Q: The target is a DUF1311 domain-containing protein from Bradyrhizobium, possibly just one domain of it: MLVLGTSAVRAQQSAEFDACMAKAEGVSTKMLDCGKAEIGKWDTRLNTAYQAVLASSKGEAHAQLLGEQRAWLKHHLSETHRLAADPNNGSVAFLDSQAFELKDIADRTLVLEKRAQGSR

The starting design is a 93-residue minibinder: SSEAAKKALEEVEERSGVELTPEEKKLLEEIVSRYIEKLREAEELDEDTKLRIALEVIDIMFEEPFFVNMKKPKSLKLIRMIIEIVHNIVENE

Structure prediction before any mutation:
Amino acid sequence: MLVLGTSAVRAQQSAEFDACMAKAEGVSTKMLDCGKAEIGKWDTRLNTAYQAVLASSKGEAHAQLLGEQRAWLKHHLSETHRLAADPNNGSVAFLDSQAFELKDIADRTLVLEKRAQGSR
Amino acid sequence: SSEAAKKALEEVEERSGVELTPEEKKLLEEIVSRYIEKLREAEELDEDTKLRIALEVIDIMFEEPFFVNMKKPKSLKLIRMIIEIVHNIVENE
Repeated sequence: MLVLGTSAVRAQQSAEFDACMAKAEGVSTKMLDCGKAEIGKWDTRLNTAYQAVLASSKGEAHAQLLGEQRAWLKHHLSETHRLAADPNNGSVAFLDSQAFELKDIADRTLVLEKRAQGSR
Repeated sequence: SSEAAKKALEEVEERSGVELTPEEKKLLEEIVSRYIEKLREAEELDEDTKLRIALEVIDIMFEEPFFVNMKKPKSLKLIRMIIEIVHNIVENE
């Protein structure tokens, strides 16, 4: 049986992240450390993908890429800030913010990686 | 603001593990110094004001050749870390 969409399902959460979360045993500061490490891996992938698309972009496509990345970063920071500051979510606000952060950086990375593969 | 900007960049390098060239440090020091000045000039430094100023600084970063190309240091991690560290420095004054 082939597992369709396996790369998309696994792109946001690695086996290393899952093992880290299991070891955290529900302790918030340990869970945040797990997320920070996973986000760091995605940040590396994001920058690699962005540089690849940037290197192949010219003229209007180059300007479009810069505008998209600026807008993405501004939205990324605004939403992570809003979720972290949510008074109705109490002590779990930081975990919710980090979950968004991880998903959002992974999603942007995959968009850029796909664009880099099709840039001709 | 220059002294605070230098302190912020030392912490960024330590925490990020990114080595900055002298030219990169000079550019970042200027941007961070301007960021600190904007925060200090604010009438009220609430969370919405801090976010607004951070978003303005992102616009400045994307106008500079260093950040436009995003060659080094790694973009999101470094930018987010700069924002966090600068906010902490200003709030603890």

Where do they meet?

A: On a helical surface of the target, where Leu46, Tyr50, Leu66, Leu73 and Leu77 lie among charged residues such as Asp43, Arg70 and Lys74. The binder presents helices 3 to 5 and a loop. All structures and outcomes here are predicted by computer, not measured.

Q: The binder's Phe62, in helix 3, rests against target Gln69, Arg70 and Leu73. Is F62E predicted to gain binding?

A: No, it loses heavily, and no reliable binding arrangement emerges. A carboxylate probably cannot replace the ring's nonpolar surface, even beside an arginine.

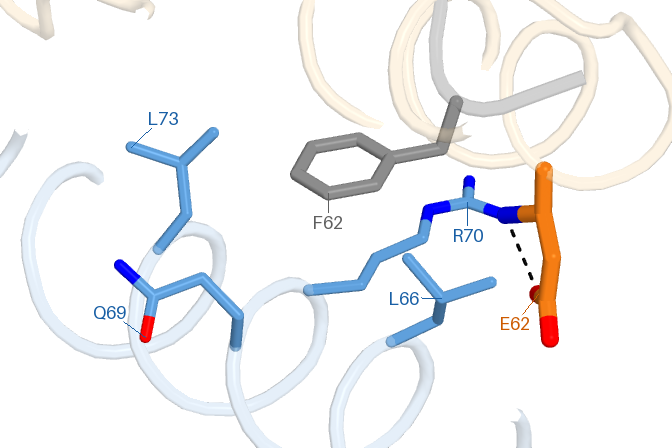
F62E, with the old side chain gray, the new one orange, and target Leu66, Gln69, Arg70 and Leu73 blue. Here and below, any dashes link polar atoms that lie close in one sampled model; the discussion ignores those that don't recur across predictions.

Q: Binder Leu51, in helix 3, contacts target Leu77, Ser78 and His81, while Ile83, in helix 5, grazes that leucine. What do L51T and I83L do to predicted affinity?

A: They reduce it sharply. Thr51 keeps target Ser78 and hydrogen-bonds to His81 but leaves Leu77, which the binder's Leu83 only grazes. Lost nonpolar contact may contribute, though this step cannot separate the substitutions.

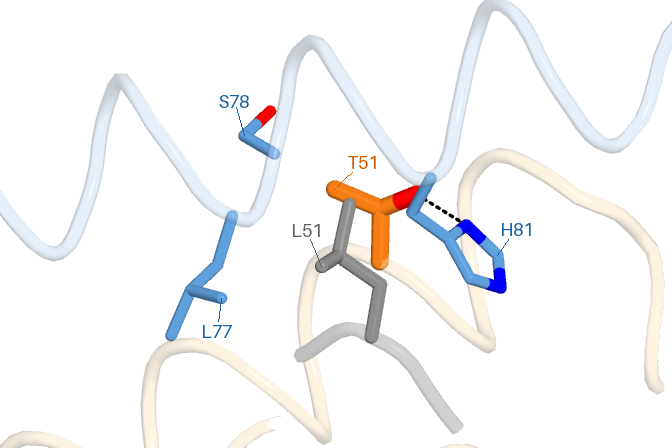
L51T beside target Leu77, Ser78 and His81.

Q: Say we introduce L55V in helix 3, where the leucine lies against target Lys74. Predicted gain, loss or no real change?

A: A large loss. Valine still touches that lysine, so the contacts explain little. It is shorter and branches near the backbone, which may suit this helix poorly.

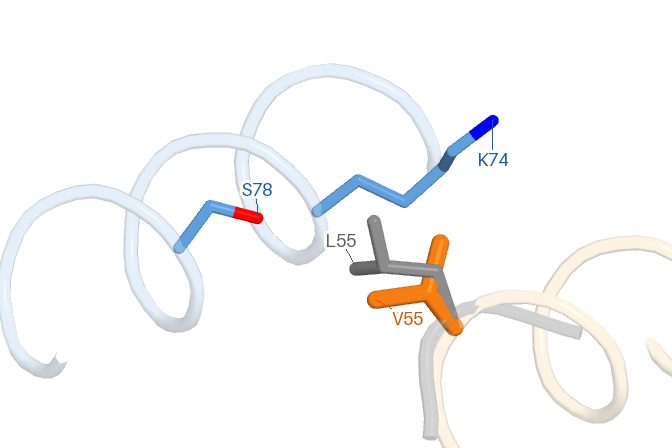
L55V near target Lys74 and Ser78.

Q: Binder Ser75, in helix 5, hydrogen-bonds to target Asn47. Is S75H a stronger binder in the model?

A: Yes, stronger, and it becomes the running best. Histidine trades that bond for packing against target Tyr50, plausibly a good partner for an aromatic ring. Elsewhere, binder Asp59 and Glu63 settle against target Arg70, and binder Asp48 hydrogen-bonds to target His81, while binder Met70 loses its backbone bond to target Gln51.

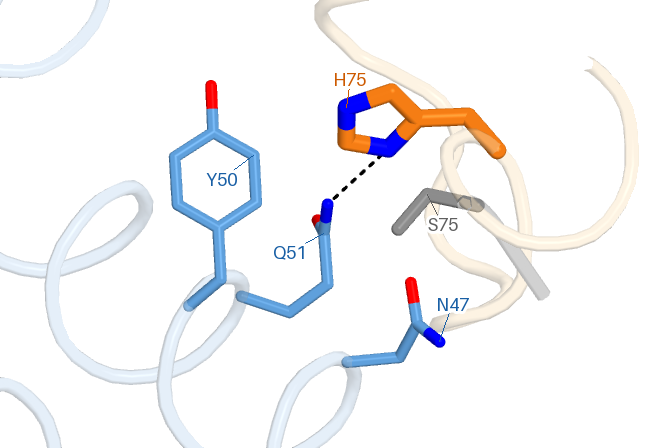
S75H among target Asn47, Tyr50 and Gln51.

Q: With His75 carried forward, the binder's Leu51 still meets target Leu77, Ser78 and His81. Does L51T alone count as a predicted gain?

A: No, it is a large loss, with no dependable placement on the target. In this background, the leucine's nonpolar bulk seems to matter.

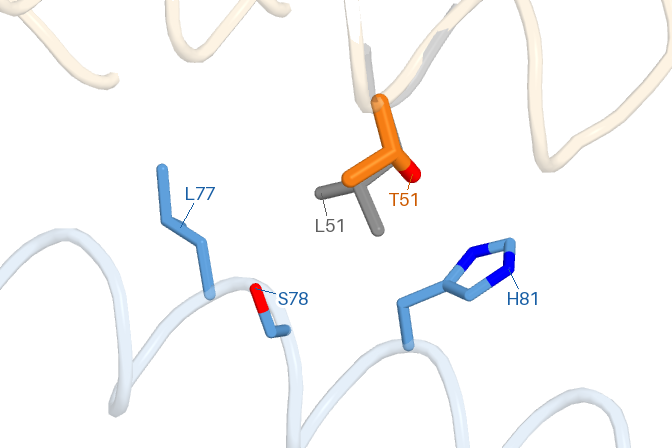
L51T laid onto the earlier design's pose, beside target Leu77, Ser78 and His81.

Q: Binder His75 leans on target Tyr50. What is H75P expected to do to affinity?

A: Reduce it. Proline merely brushes target Asn47. Losing the aromatic contact is a likely cause, and proline may also constrain the helix backbone.

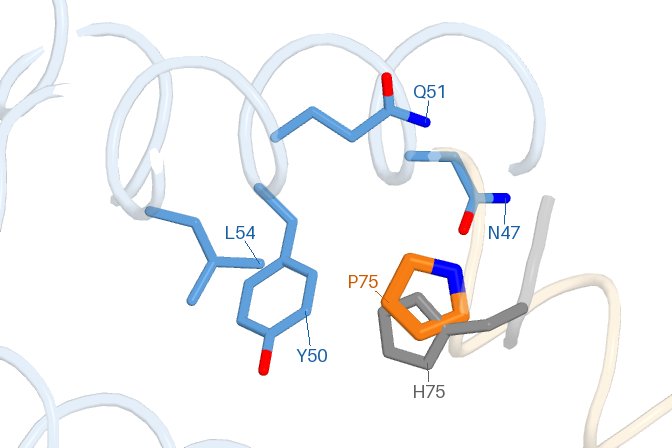
H75P near target Asn47, Tyr50, Gln51 and Leu54.

Q: Suppose we make L76I in helix 5, where the leucine touches target Leu46 and Gln69. Which way does predicted binding go?

A: Down. Isoleucine contacts target Leu73 instead. The two side chains are equally large and similarly hydrophobic, so branching shape probably matters here.

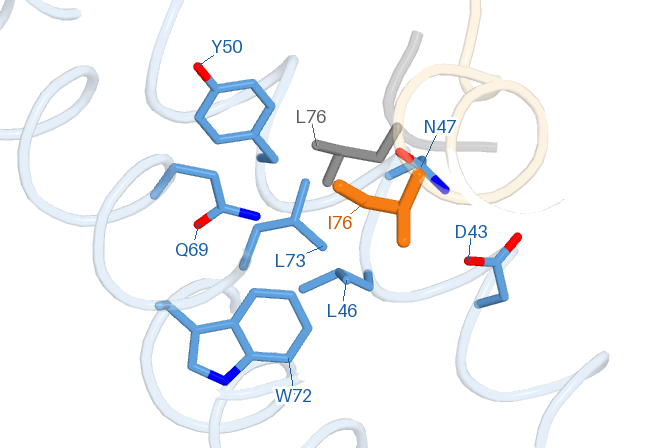
L76I among target Leu46, Tyr50, Gln69 and Leu73.

Q: Binder Lys71, in the loop, has no lasting target contact, and Leu76 touches target Leu46 and Gln69. Is K71Q with L76I predicted to bind more strongly?

A: No, far more weakly. Gln71 skims target Gln51, while Ile76 meets target Leu46 and Asn47, bonding to the latter through the backbone. Binder Glu63 stops packing against target Arg70. The drop exceeds that of L76I alone, which suggests K71Q adds a cost.

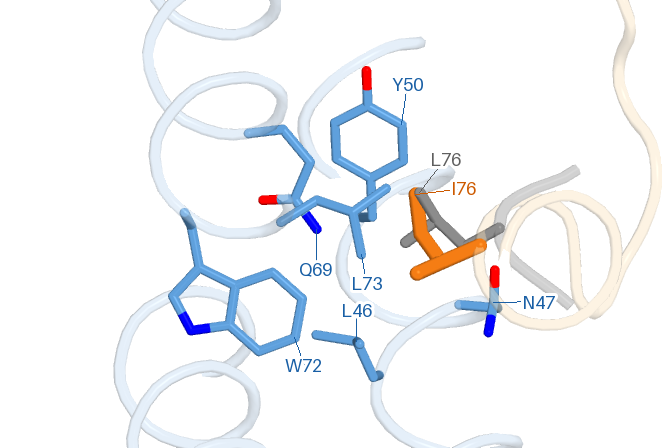
L76I near target Leu46, Asn47, Gln69 and Leu73.

Q: Binder Leu55 sits against target Lys74, and binder His75 against target Tyr50. Do L55V and H75P together make a predicted gain-of-binding variant?

A: No, they lose a great deal. Val55 keeps its partner, Pro75 lies against target Asn47, and the salt bridge from binder Glu63 to target Arg70 disappears. Each substitution has already fared badly alone, so both may contribute.

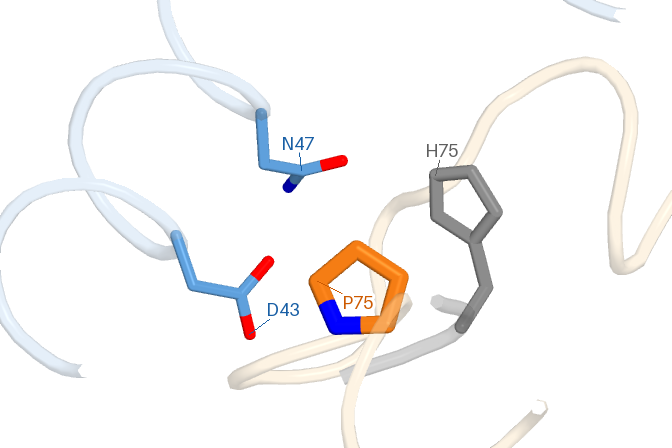
H75P with the old binder laid onto the new pose, near target Asp43 and Asn47.

Q: What does L55V alone do to the running best's computed affinity, given the leucine's contact with target Lys74?

A: It cuts it steeply, leaving no trustworthy model of the complex. Valine seems a poor fit whether binder position 75 holds serine or histidine.

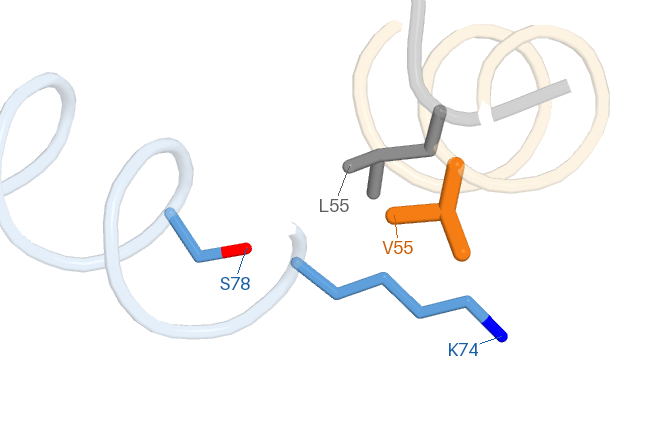
L55V beside target Lys74 and Ser78.

Q: Say we combine F67H and L76I. Binder Phe67, in helix 4, has no stable target contact, and Leu76 meets target Leu46 and Gln69. Predicted gain, loss or neither?

A: Loss. His67 reaches target Leu66 as binder Val68 lets go of it, and Ile76 touches target Tyr50 and Gln69. L76I alone also loses, so the histidine's share is unclear.

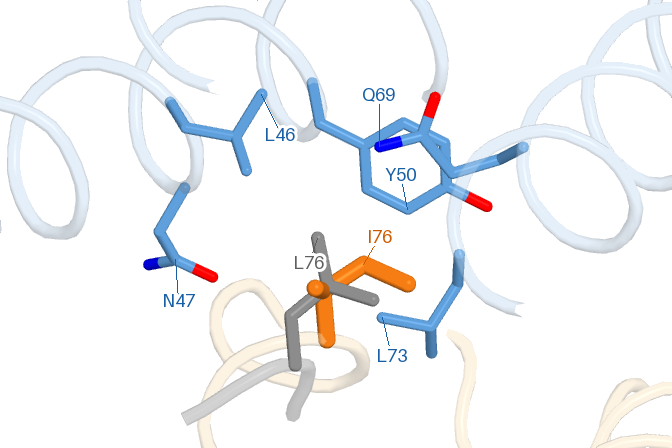
L76I among target Leu46, Tyr50, Gln69 and Leu73.

Q: Is F67H by itself, replacing that phenylalanine with no regular target partner, modelled as a stronger binder?

A: No, a much weaker one. His67 finds no steady partner either, yet binder Val68 leaves target Leu66, and binder Asp59 and Glu63 stop packing on target Arg70. Phenylalanine may support the binder's own structure. Why this fares worse than the pair is unexplained.

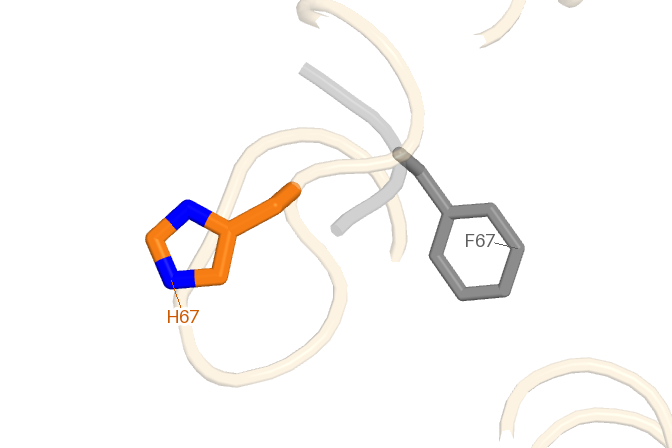
F67H, with no target residue close enough to draw.

Q: Binder Leu51 contacts target Leu77, Ser78 and His81, while the loop's Lys72 holds nothing consistently. Should L51F with K72Y be considered a predicted gain?

A: No, a large loss, without a credible docked structure. The phenylalanine might crowd its neighbours or the tyrosine disturb the loop; neither is tested alone.

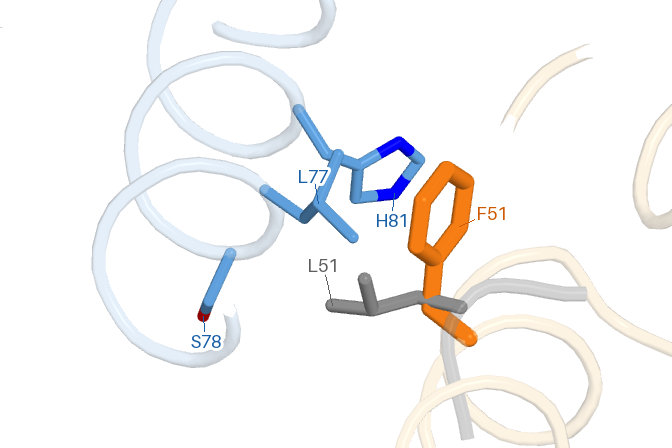
L51F beside target Leu77, Ser78 and His81.

Q: In helix 3, Leu55 touches target Lys74, and Glu63 packs against and salt-bridges target Arg70. What do L55F and E63N do to predicted affinity?

A: They leave it about the same, and neither is carried forward. Phe55 keeps the lysine contact, and Asn63 hydrogen-bonds to the arginine. Binder Arg15 also comes near the like-charged target Lys36. Both substitutions may be tolerated, or their effects may cancel.

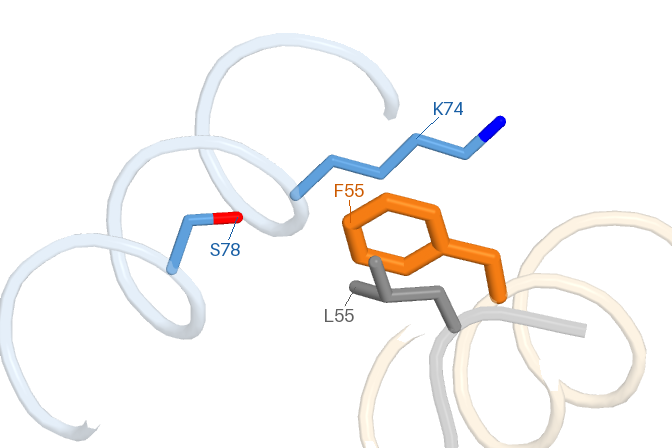
L55F near target Lys74 and Ser78.

Q: Say we make only K71Q, at the loop lysine that lacks a lasting target contact. What is predicted for binding?

A: A large loss. Glutamine hardly reaches target Gln51, and binder Glu63 again stops packing against target Arg70. These small changes do not account for so big a drop.

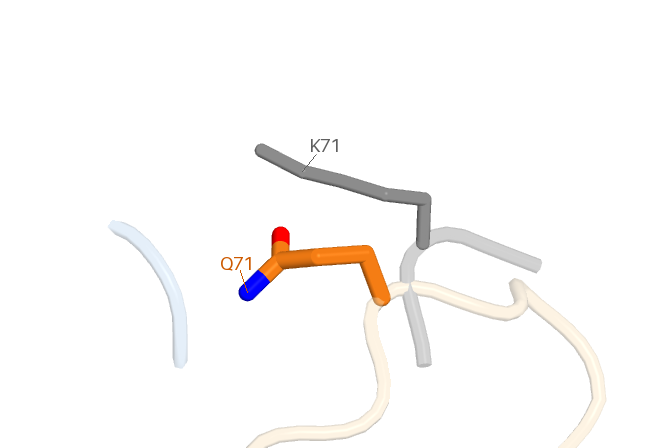
K71Q, with no target residue near enough to show.

Q: Binder Asp59, in helix 3, salt-bridges target Arg70 and Lys74, while binder Lys77, in helix 5, grazes target Asn47. Is D59N with K77Q expected to bind more tightly?

A: No, much less tightly, and the binder shifts position. Asn59 retains only a hydrogen bond to target Lys74, and Gln77 brushes target Asp43. Removing a negative charge from two positive partners is a plausible cause, though K77Q may contribute.

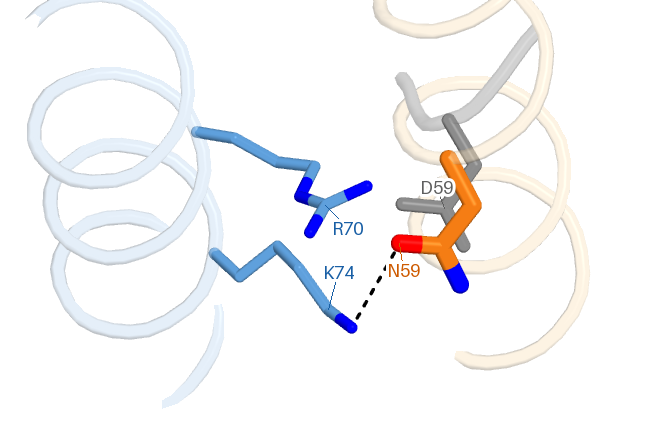
D59N beside target Arg70 and Lys74.

Q: Binder Leu51 rests on target Leu77, Ser78 and His81, and the loop's Met70 has no steady target contact. Is L51T with M70S a predicted gain?

A: Yes, it gains binding and becomes the running best, keeping both substitutions and His75. Thr51 packs against target Ser78 and hydrogen-bonds to His81, which loses its bond to binder Asp48. Binder Glu47 reaches target Ala85, while Ser70 has no steady partner. Since L51T alone loses heavily in the same background, serine changes the outcome, perhaps by letting the loop settle differently. M70S alone is untested.

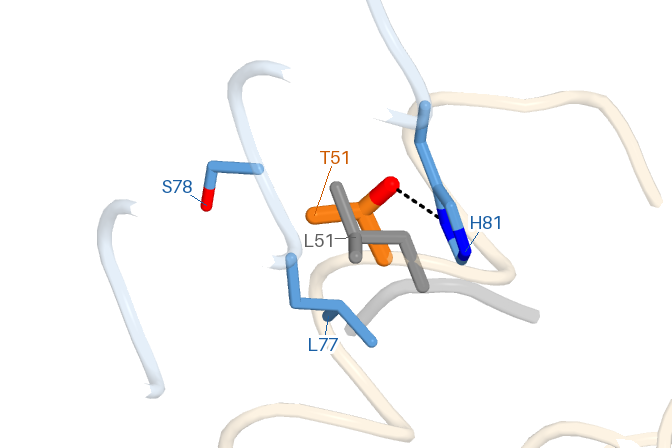
L51T next to target Leu77, Ser78 and His81.

Q: Binder His75 now both packs against and hydrogen-bonds to target Tyr50, and binder Leu55 still meets target Lys74. What do L55V and H75P do to predicted affinity here?

A: They lower it greatly. Val55 keeps the lysine, and Pro75 touches target Tyr50 and Gln51 but loses the hydrogen bond. Binder Phe62 leaves target Leu66, and binder Glu63 stops packing on target Arg70. Simply touching the same partners appears insufficient.

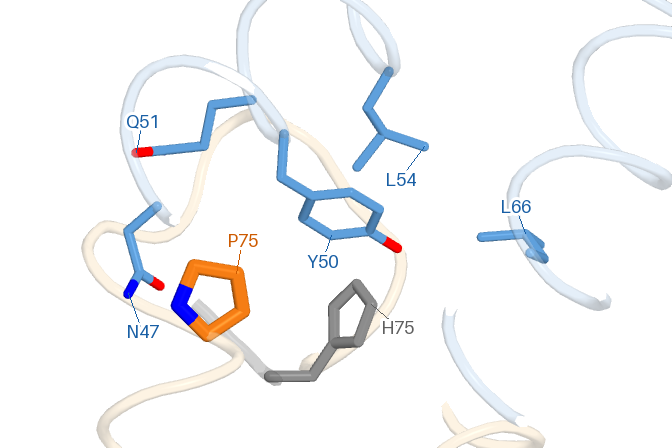
H75P among target Asn47, Tyr50, Gln51 and Leu54.

Q: Which design is best overall?

A: The one carrying L51T, M70S and S75H. It is predicted to bind far better than the start, with a confidently modelled interface.

Its sequence is: SSEAAKKALEEVEERSGVELTPEEKKLLEEIVSRYIEKLREAEELDEDTKTRIALEVIDIMFEEPFFVNSKKPKHLKLIRMIIEIVHNIVENE

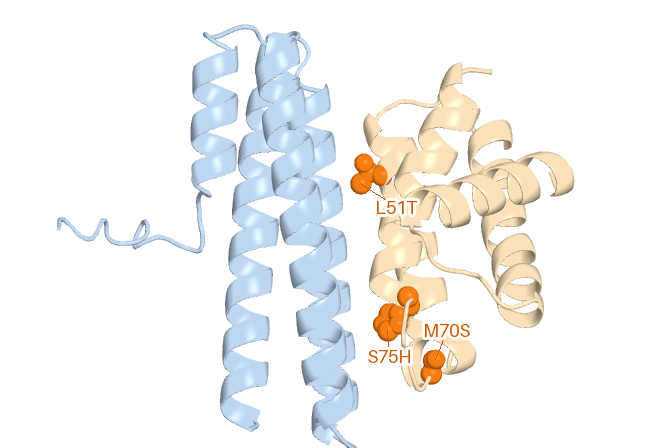
The final complex, with the target pale blue, the binder pale orange, and side chains that differ from the start as orange spheres.

Q: What does this target want from a binder?

A: The predictions favor a hydrophobic core with charged partners alongside. The binder's Phe62 covers target Leu66, Gln69 and Arg70, its Leu76 fits among target Leu46, Tyr50, Gln69 and Leu73, and its Ile58 and Ile79 add packing on that last leucine. Binder position 55 suits leucine against target Lys74, and perhaps phenylalanine. Position 75 suits histidine, which can both pack against and hydrogen-bond to target Tyr50.

Binder Asp59 and Glu63 answer target Arg70 with negative charge, the aspartate also reaching target Lys74, although asparagine at 63 is tolerated alongside L55F. Binder Arg80 pairs with target Asp43. Threonine at binder position 51, facing target His81, is favored only together with Ser70.

The predictions argue against glutamate at binder position 62, valine at 55, proline at 75, isoleucine at 76 and, less certainly, neutralizing Asp59. They also favor keeping the binder's Phe67 and Lys71, which appear to matter even without steady target contacts.